# A nanobody against a Rhodosorus marinus phosphatase-domain protein

The binder covers a mostly helical surface of the tyrosine specific protein phosphatases domain-containing protein from Rhodosorus marinus, where charged side chains lie among small and nonpolar ones. The complexes here are models, and every binding outcome is predicted from them rather than measured.

Target sequence: MGLNIERFDEDYLYGTGTPDKNFVHEYGIRSLLYLVPEYETGYLKNMGNNAEALSLKYAYLPVDAGKVNPELAEKACTILAGLPTPCLVECASGRRAGAILSIYDARKHNLTPNEAEQKAKQLGLTFLSSPALLPWAMAAIESTSTK

Starting nanobody: QVQLQESGGGLVQAGGSLRLSCAASERSSSTSAMGWFRQGPGKEREFAAAISWYVDITYYADSVKGRFTISRDNDKNTVYLQMNSLKPDDTAVYYCAAIRILYRRSGKLIFRYAYWGQGTQVTVSS

A model of the two together, with the target as the first chain:
Amino acid sequence: MGLNIERFDEDYLYGTGTPDKNFVHEYGIRSLLYLVPEYETGYLKNMGNNAEALSLKYAYLPVDAGKVNPELAEKACTILAGLPTPCLVECASGRRAGAILSIYDARKHNLTPNEAEQKAKQLGLTFLSSPALLPWAMAAIESTSTK
Amino acid sequence: QVQLQESGGGLVQAGGSLRLSCAASERSSSTSAMGWFRQGPGKEREFAAAISWYVDITYYADSVKGRFTISRDNDKNTVYLQMNSLKPDDTAVYYCAAIRILYRRSGKLIFRYAYWGQGTQVTVSS
Repeated sequence: MGLNIERFDEDYLYGTGTPDKNFVHEYGIRSLLYLVPEYETGYLKNMGNNAEALSLKYAYLPVDAGKVNPELAEKACTILAGLPTPCLVECASGRRAGAILSIYDARKHNLTPNEAEQKAKQLGLTFLSSPALLPWAMAAIESTSTK
Repeated sequence: QVQLQESGGGLVQAGGSLRLSCAASERSSSTSAMGWFRQGPGKEREFAAAISWYVDITYYADSVKGRFTISRDNDKNTVYLQMNSLKPDDTAVYYCAAIRILYRRSGKLIFRYAYWGQGTQVTVSS
């Protein structure tokens, strides 16, 4: 189970795998948000204990791409606002993490859905290919855009 | 329509404690948290503390961190603010609000609010 992590920006990283002490020290990670539902193949049941052993603030928010809704976007952004940074956001491949980070980033920078989509393309975020996650993320972004 | 009822305000000596309550008539699906805000004499309303209904995460303004504790009772749609080590500068009208937390920037919580309570006066005497 290899660690596969990408940088979203100076405050957020995303991806998959189990971080270790060297990774946490190298990137200065302060918190971890884990998105894999307990019923999903590949769920890492020890992720919370591992995060605590690394002195990371830990939060768990199961995200099933087939069951996203506006309330989930609100929960995700509420959690991210409360976690110290740099924060690592993890799911099975980074796809869900990228969507959530795009929503949160758009709130911070008051991006329109189109601006957020262009930034996500520049970052190579894979939720752009998801028929469930893409429209969900764009609707959540539009709901807070003031433009 | 969400209605918010604050209680627990009053007069207290510096160094004392007070507990505020805010009962909500229902919870809106568009907001995920409840917050306490305060407005002191001649000042703008400012954030004090917030708590999510759905996740076990709390937020505090730097001015109250370590002295105030926010908590909730989901069965009663109620949030509480325990205020300890009170100072005259804590004198304010305290409002609860149902809020939509957007993000954090430079240590500050950025939010939109949808519903406000009427406020309860807290006065801290020296």

Numbering is sequential along each chain, with no antibody scheme. Changes are always to the binder, and each round modifies the reference, the best design so far.

## CDR3 and the target's Y104–K108 stretch

Round 1 is L102→F/R105→I, both in CDR3. L102 grazes target C77, Y104, R107 and T144, while R105 hydrogen-bonds to the backbone of target K108. The variant is predicted to perform far worse than the reference. It has no reliable placement, so contacts cannot show which change is responsible.

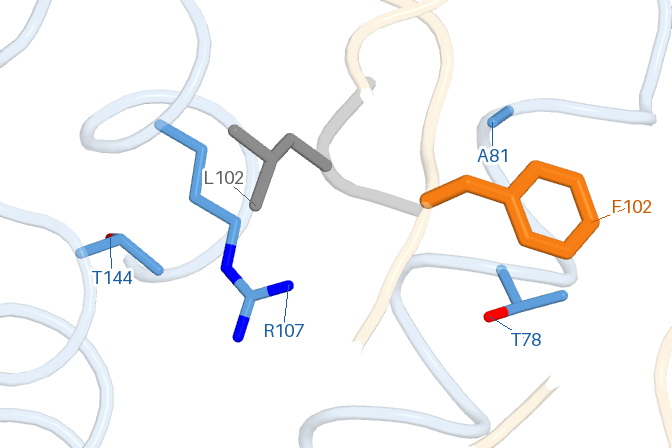
L102→F is overlaid on the reference pose near target T78, A81, R107 and T144, with old side chains gray, new ones orange and target residues blue. Only one of the repeated predictions is pictured each time, with dashes for its possible hydrogen bonds; a bond that most other predictions lack is treated as absent in the text.

Round 2, L102→N/R104→G, alters the same leucine and an arginine that lies against target A81 and hydrogen-bonds to its backbone. Predicted affinity decreases sharply. The complex is uncertain, but lost nonpolar surface and a looser loop are plausible costs.

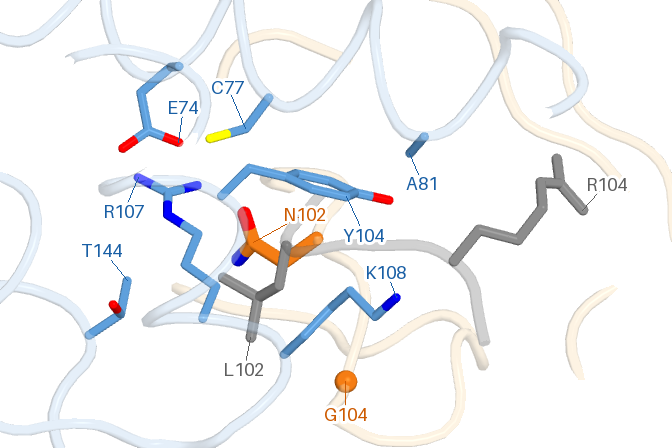
L102→N/R104→G is overlaid on the reference pose near target A81, Y104, R107 and K108.

Round 3 pairs L102→I with Y103→F, whose tyrosine rests against target Y104, R107 and K108. This leaves a much weaker binder in the model, with no dependable pose. Both changes are conservative, so the size of the loss is hard to explain.

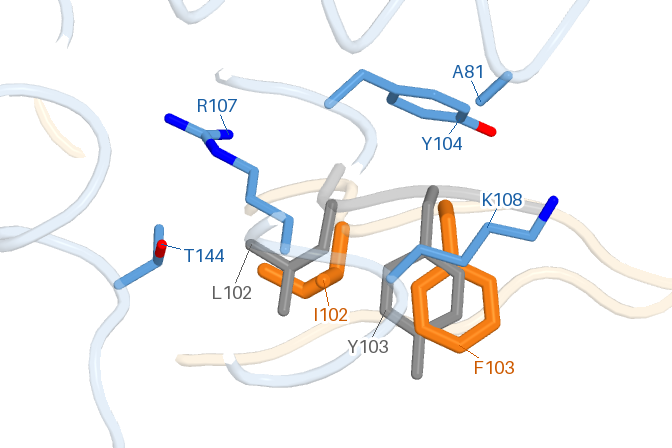
L102→I/Y103→F is shown with target A81, Y104, R107, K108 and T144.

Round 4 is S52→K/L102→P. S52, in CDR2, only brushes target T78. The modelled variant is seemingly a far weaker binder and finds no settled position. Lysine may crowd the target helix, or proline may distort CDR3.

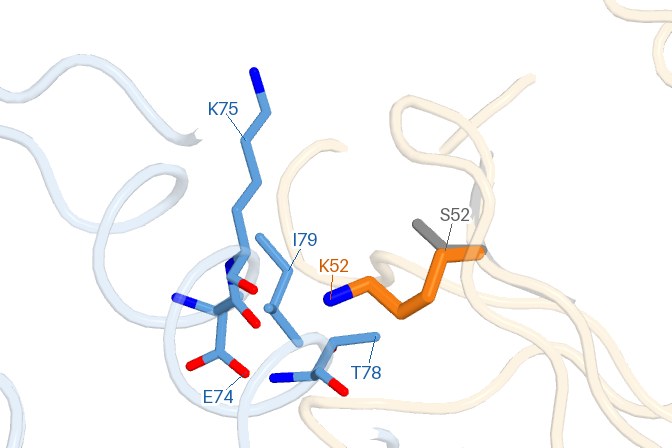
S52→K is overlaid on the reference pose near target E74, K75, T78 and I79.

## The loops around the target's E71–G82 helix

Round 5 is S32→T/I57→N/R105→Q/R112→S. S32, in CDR1, hydrogen-bonds to target T78, and I57, in CDR2, leans on target I79. The CDR3 arginines bond to the target backbone at K108 and T144. The model expects greatly diminished binding and cannot place the variant reliably. Disturbing all three loops may cost too much at once.

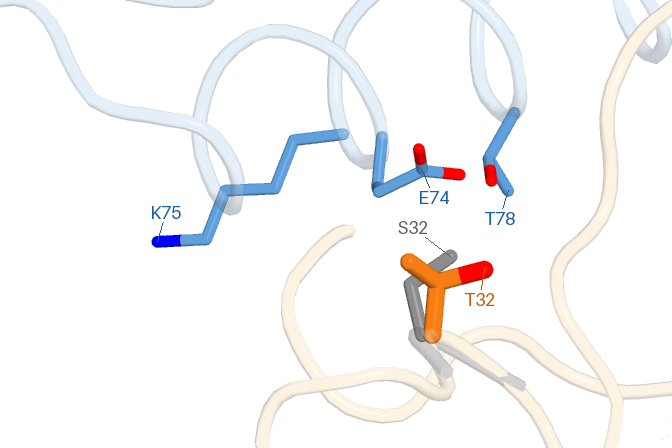
S32→T is overlaid on the reference pose near target E74, K75 and T78.

Round 6, R100→H/L102→F/Y103→F/R104→E, rewrites the middle of CDR3. R100 forms a salt bridge with target E74 and hydrogen-bonds to target S143. This variant is predicted to bind much more loosely. Its pose is unresolved, though the shorter, mostly neutral histidine is unlikely to keep the bridge.

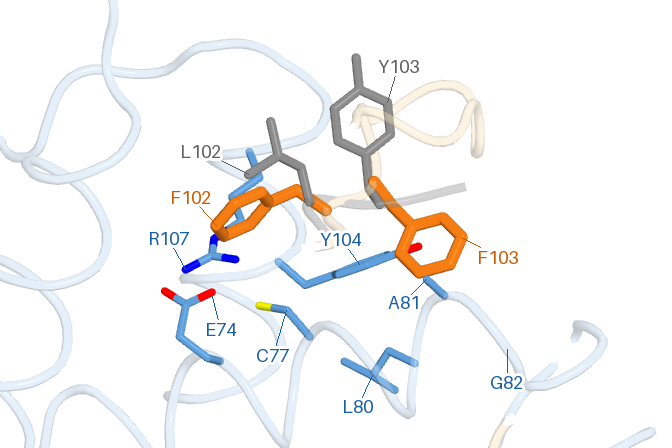
L102→F/Y103→F is overlaid on the reference pose near target C77, A81, Y104 and R107.

Round 7 is Y54→K/R100→A/L102→W/R112→K. Alongside three CDR3 positions already described, it replaces a CDR2 ring lying against target E71 and K75. Predicted performance falls far below the reference, without a credible complex. Losing both the ring and the salt bridge could account for that.

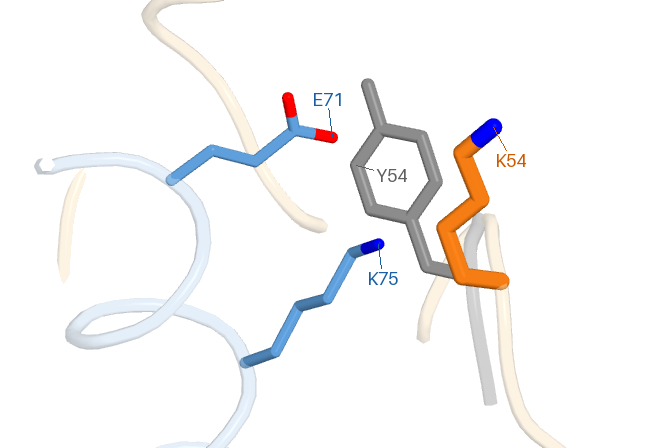
Y54→K is overlaid on the reference pose near target E71 and K75.

Round 8, S32→N/Y103→G, replaces the serine bonded to target T78 and the tyrosine against target Y104, R107 and K108. Computed affinity increases, and this variant becomes the reference.

N32 hydrogen-bonds to target E74 and sits against both it and T78, while G103 makes only glancing contact. Binder S52 now bonds to and presses against target T78, and binder Y54 reaches target E74. Binder I101 loses its close contact with target T78 and its backbone bond to target R107. Binder R100 fits less snugly against target E74. Asparagine's longer reach and the room left by glycine may let the loops reseat, but neither change is tested alone.

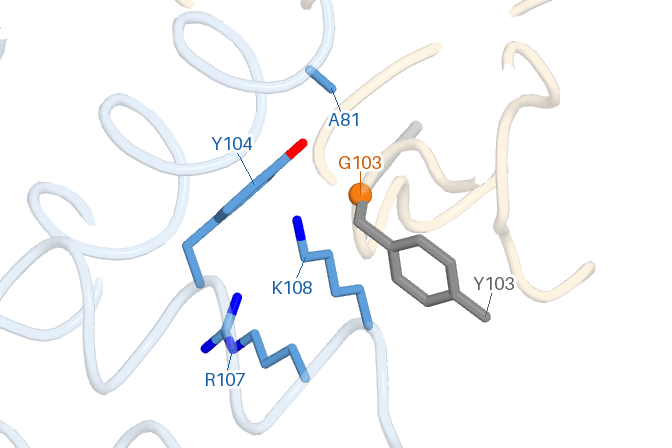
Y103→G is shown with target A81, Y104, R107 and K108.

Round 9 is N32→L/S52→N/I110→L/R112→H. N32 and S52 bond to target E74 and T78 respectively. In CDR3, I110 skims target K108 and R112 bonds to the target's T144 backbone. The result is a much weaker predicted binder with no trustworthy pose. One possible cause is that leucine cannot supply asparagine's hydrogen bond.

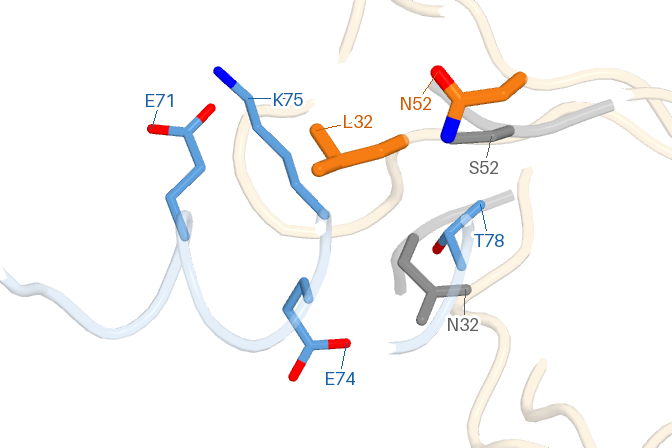
N32→L/S52→N is shown with target E71, E74, K75 and T78.

Round 10, I57→E/R112→P, changes the residues meeting target I79 and T144. The variant seems far weaker in the model, which settles on no arrangement. A charge beside nonpolar I79 is probably unfavorable, and proline cannot replace arginine as a hydrogen-bond donor.

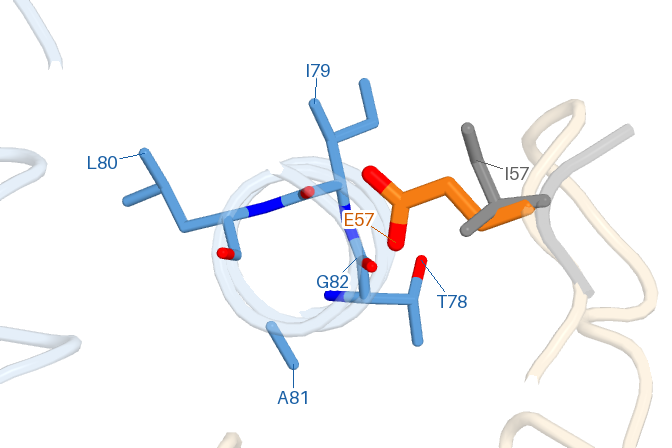
I57→E is overlaid on the reference pose near target T78, I79, A81 and G82.

## CDR3 beside target A81 and K108

Round 11 is R104→K/I110→V. R104 bonds to the backbone of target A81 and, through its own backbone, to target Y104, while I110 lightly contacts target K108. The model expects essentially unaltered binding, so the reference stays. K104 keeps both bonds and rests against A81, V110 still skims K108, and binder R112 gains a bond to target N110. Lysine apparently does arginine's job here.

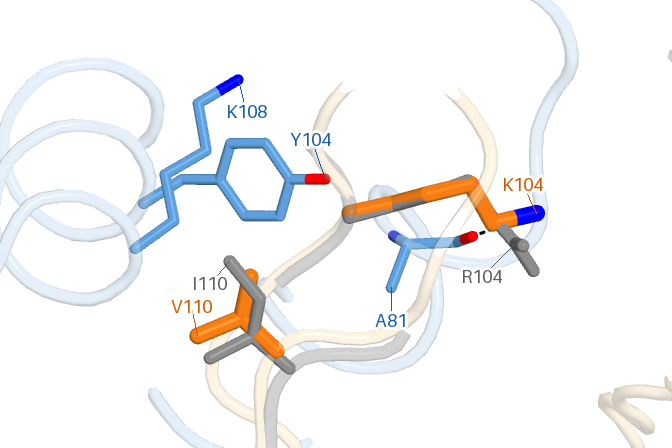
R104→K/I110→V is shown with target A81, Y104 and K108.

Round 12 is L102→W/R105→E. In this reference, L102 nestles against target R107 and T144, and R105 lies along target K108 and H109. Predicted binding is far looser, with no firm pose. Tryptophan may be too bulky, and any attraction between glutamate and target K108 fails to compensate.

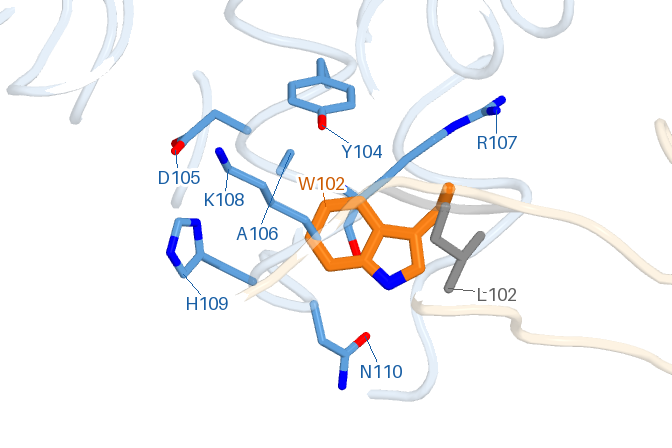
L102→W is overlaid on the reference pose near target Y104, R107, K108 and H109.

Round 13, I101→M/R105→Y, changes the same arginine and an isoleucine in faint contact with target C77, T78 and A81. The variant performs far worse in the prediction. No reliable complex emerges, so contacts offer no explanation.

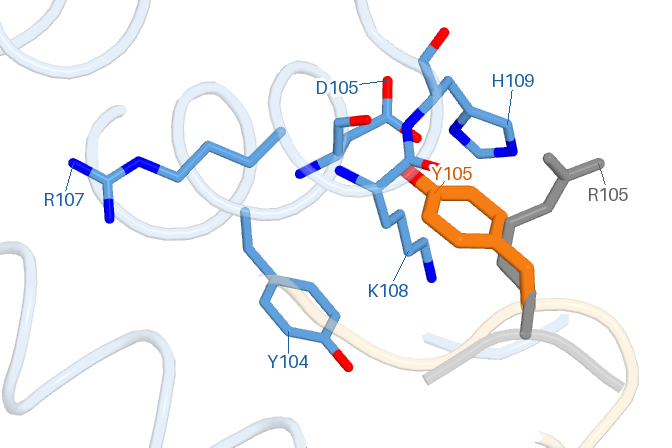
R105→Y is overlaid on the reference pose near target Y104, R107, K108 and H109.

## The CDR2 and CDR3 sides of the interface

Round 14 is Y54→Q/R104→I. Y54 covers target E71, E74 and K75, and R104 bonds to target A81 and Y104. Modelled affinity drops steeply and the placement is uncertain. Glutamine lacks the flat ring, and isoleucine lacks the long, charged side chain, so either could matter.

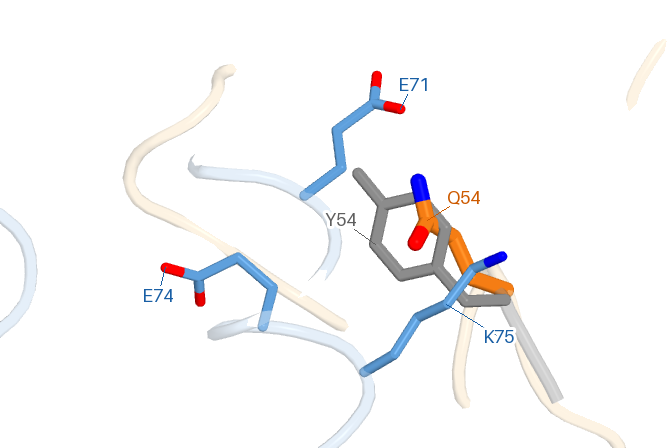
Y54→Q is shown with target E71, E74 and K75.

Round 15, Y54→F/R104→K/R105→L/Y113→P, revisits those two positions and the arginine along target K108 and H109. Y113, in CDR3, has no lasting target contact. The changes give a stronger predicted binder, which becomes the reference.

F54 covers the same three target residues, suggesting that the hydroxyl is dispensable. K104 rests against target A81 and keeps the backbone bond to target Y104, though not the bond to A81. L105 retains arginine's contacts without putting positive charge beside target K108. P113 stays off the target but might stiffen the loop. No single change can be credited.

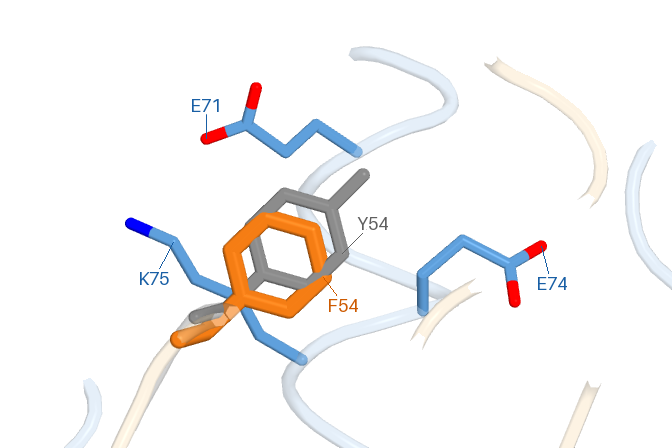
Y54→F is shown with target E71, E74 and K75.

Round 16 is S52→H/Y59→L/R100→S/L102→R. S52 and Y59, in CDR2, bond to target T78, with Y59 also against target A81. R100 bridges to target E74, and L102 meets target R107 and T144. The variant appears far weaker in the model and has no convincing pose. Lost polar bonds and a new positive charge near R107 are possible reasons.

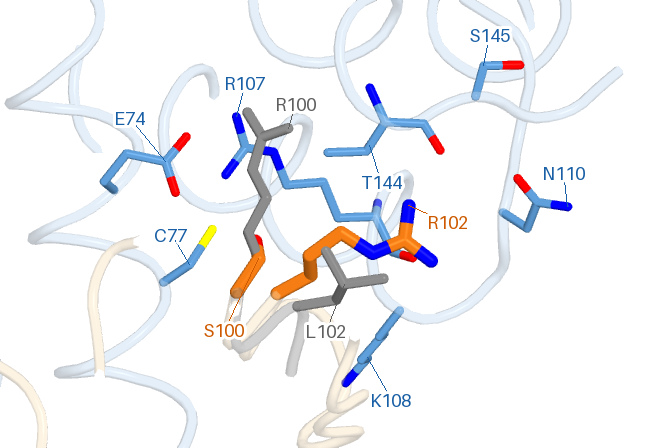
R100→S/L102→R is overlaid on the reference pose near target E74, R107, S143's neighbour T144 and S145.

## The whole complex

The best design comes from round 15 and carries S32→N/Y54→F/Y103→G/R104→K/R105→L/Y113→P. It is predicted to bind far better than the starting nanobody, with a confidently modelled interface.

Final sequence: QVQLQESGGGLVQAGGSLRLSCAASERSSSTNAMGWFRQGPGKEREFAAAISWFVDITYYADSVKGRFTISRDNDKNTVYLQMNSLKPDDTAVYYCAAIRILGKLSGKLIFRPAYWGQGTQVTVSS

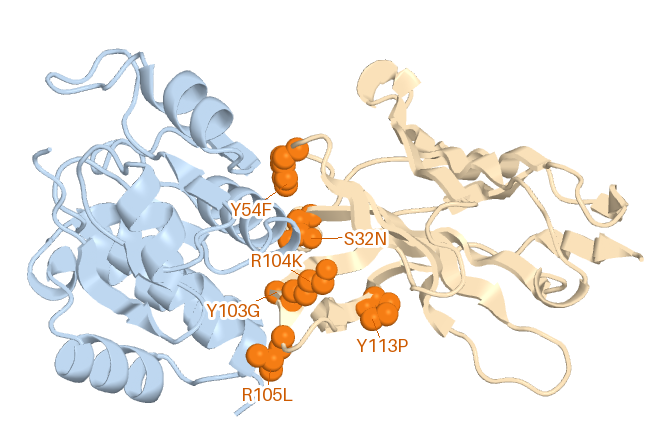
The final complex shows the target in pale blue and the binder in pale orange, with side chains that differ from the start as orange spheres.

## What this target wants

Along the target's E71–G82 helix, the predictions favor polar partners for E74 and T78, supplied by binder N32, S52, Y59 and the R100 salt bridge. They also favor an aromatic ring at binder position 54 over target E71, E74 and K75, and nonpolar V55 and I57 against target I79.

In CDR3, the favored binder has leucine at 102 against target R107 and T144, glycine at 103, and lysine or arginine at 104 beside target A81. Binder L105 suits target K108 and H109, and binder R112 reaches the target's T144 backbone.

The predictions argue against replacing binder S52, I57, R100, L102 or R112, removing the ring at 54, or losing the basic side chain at 104. Every such variant fares far worse, but each carries several changes, so no position is proven essential on its own.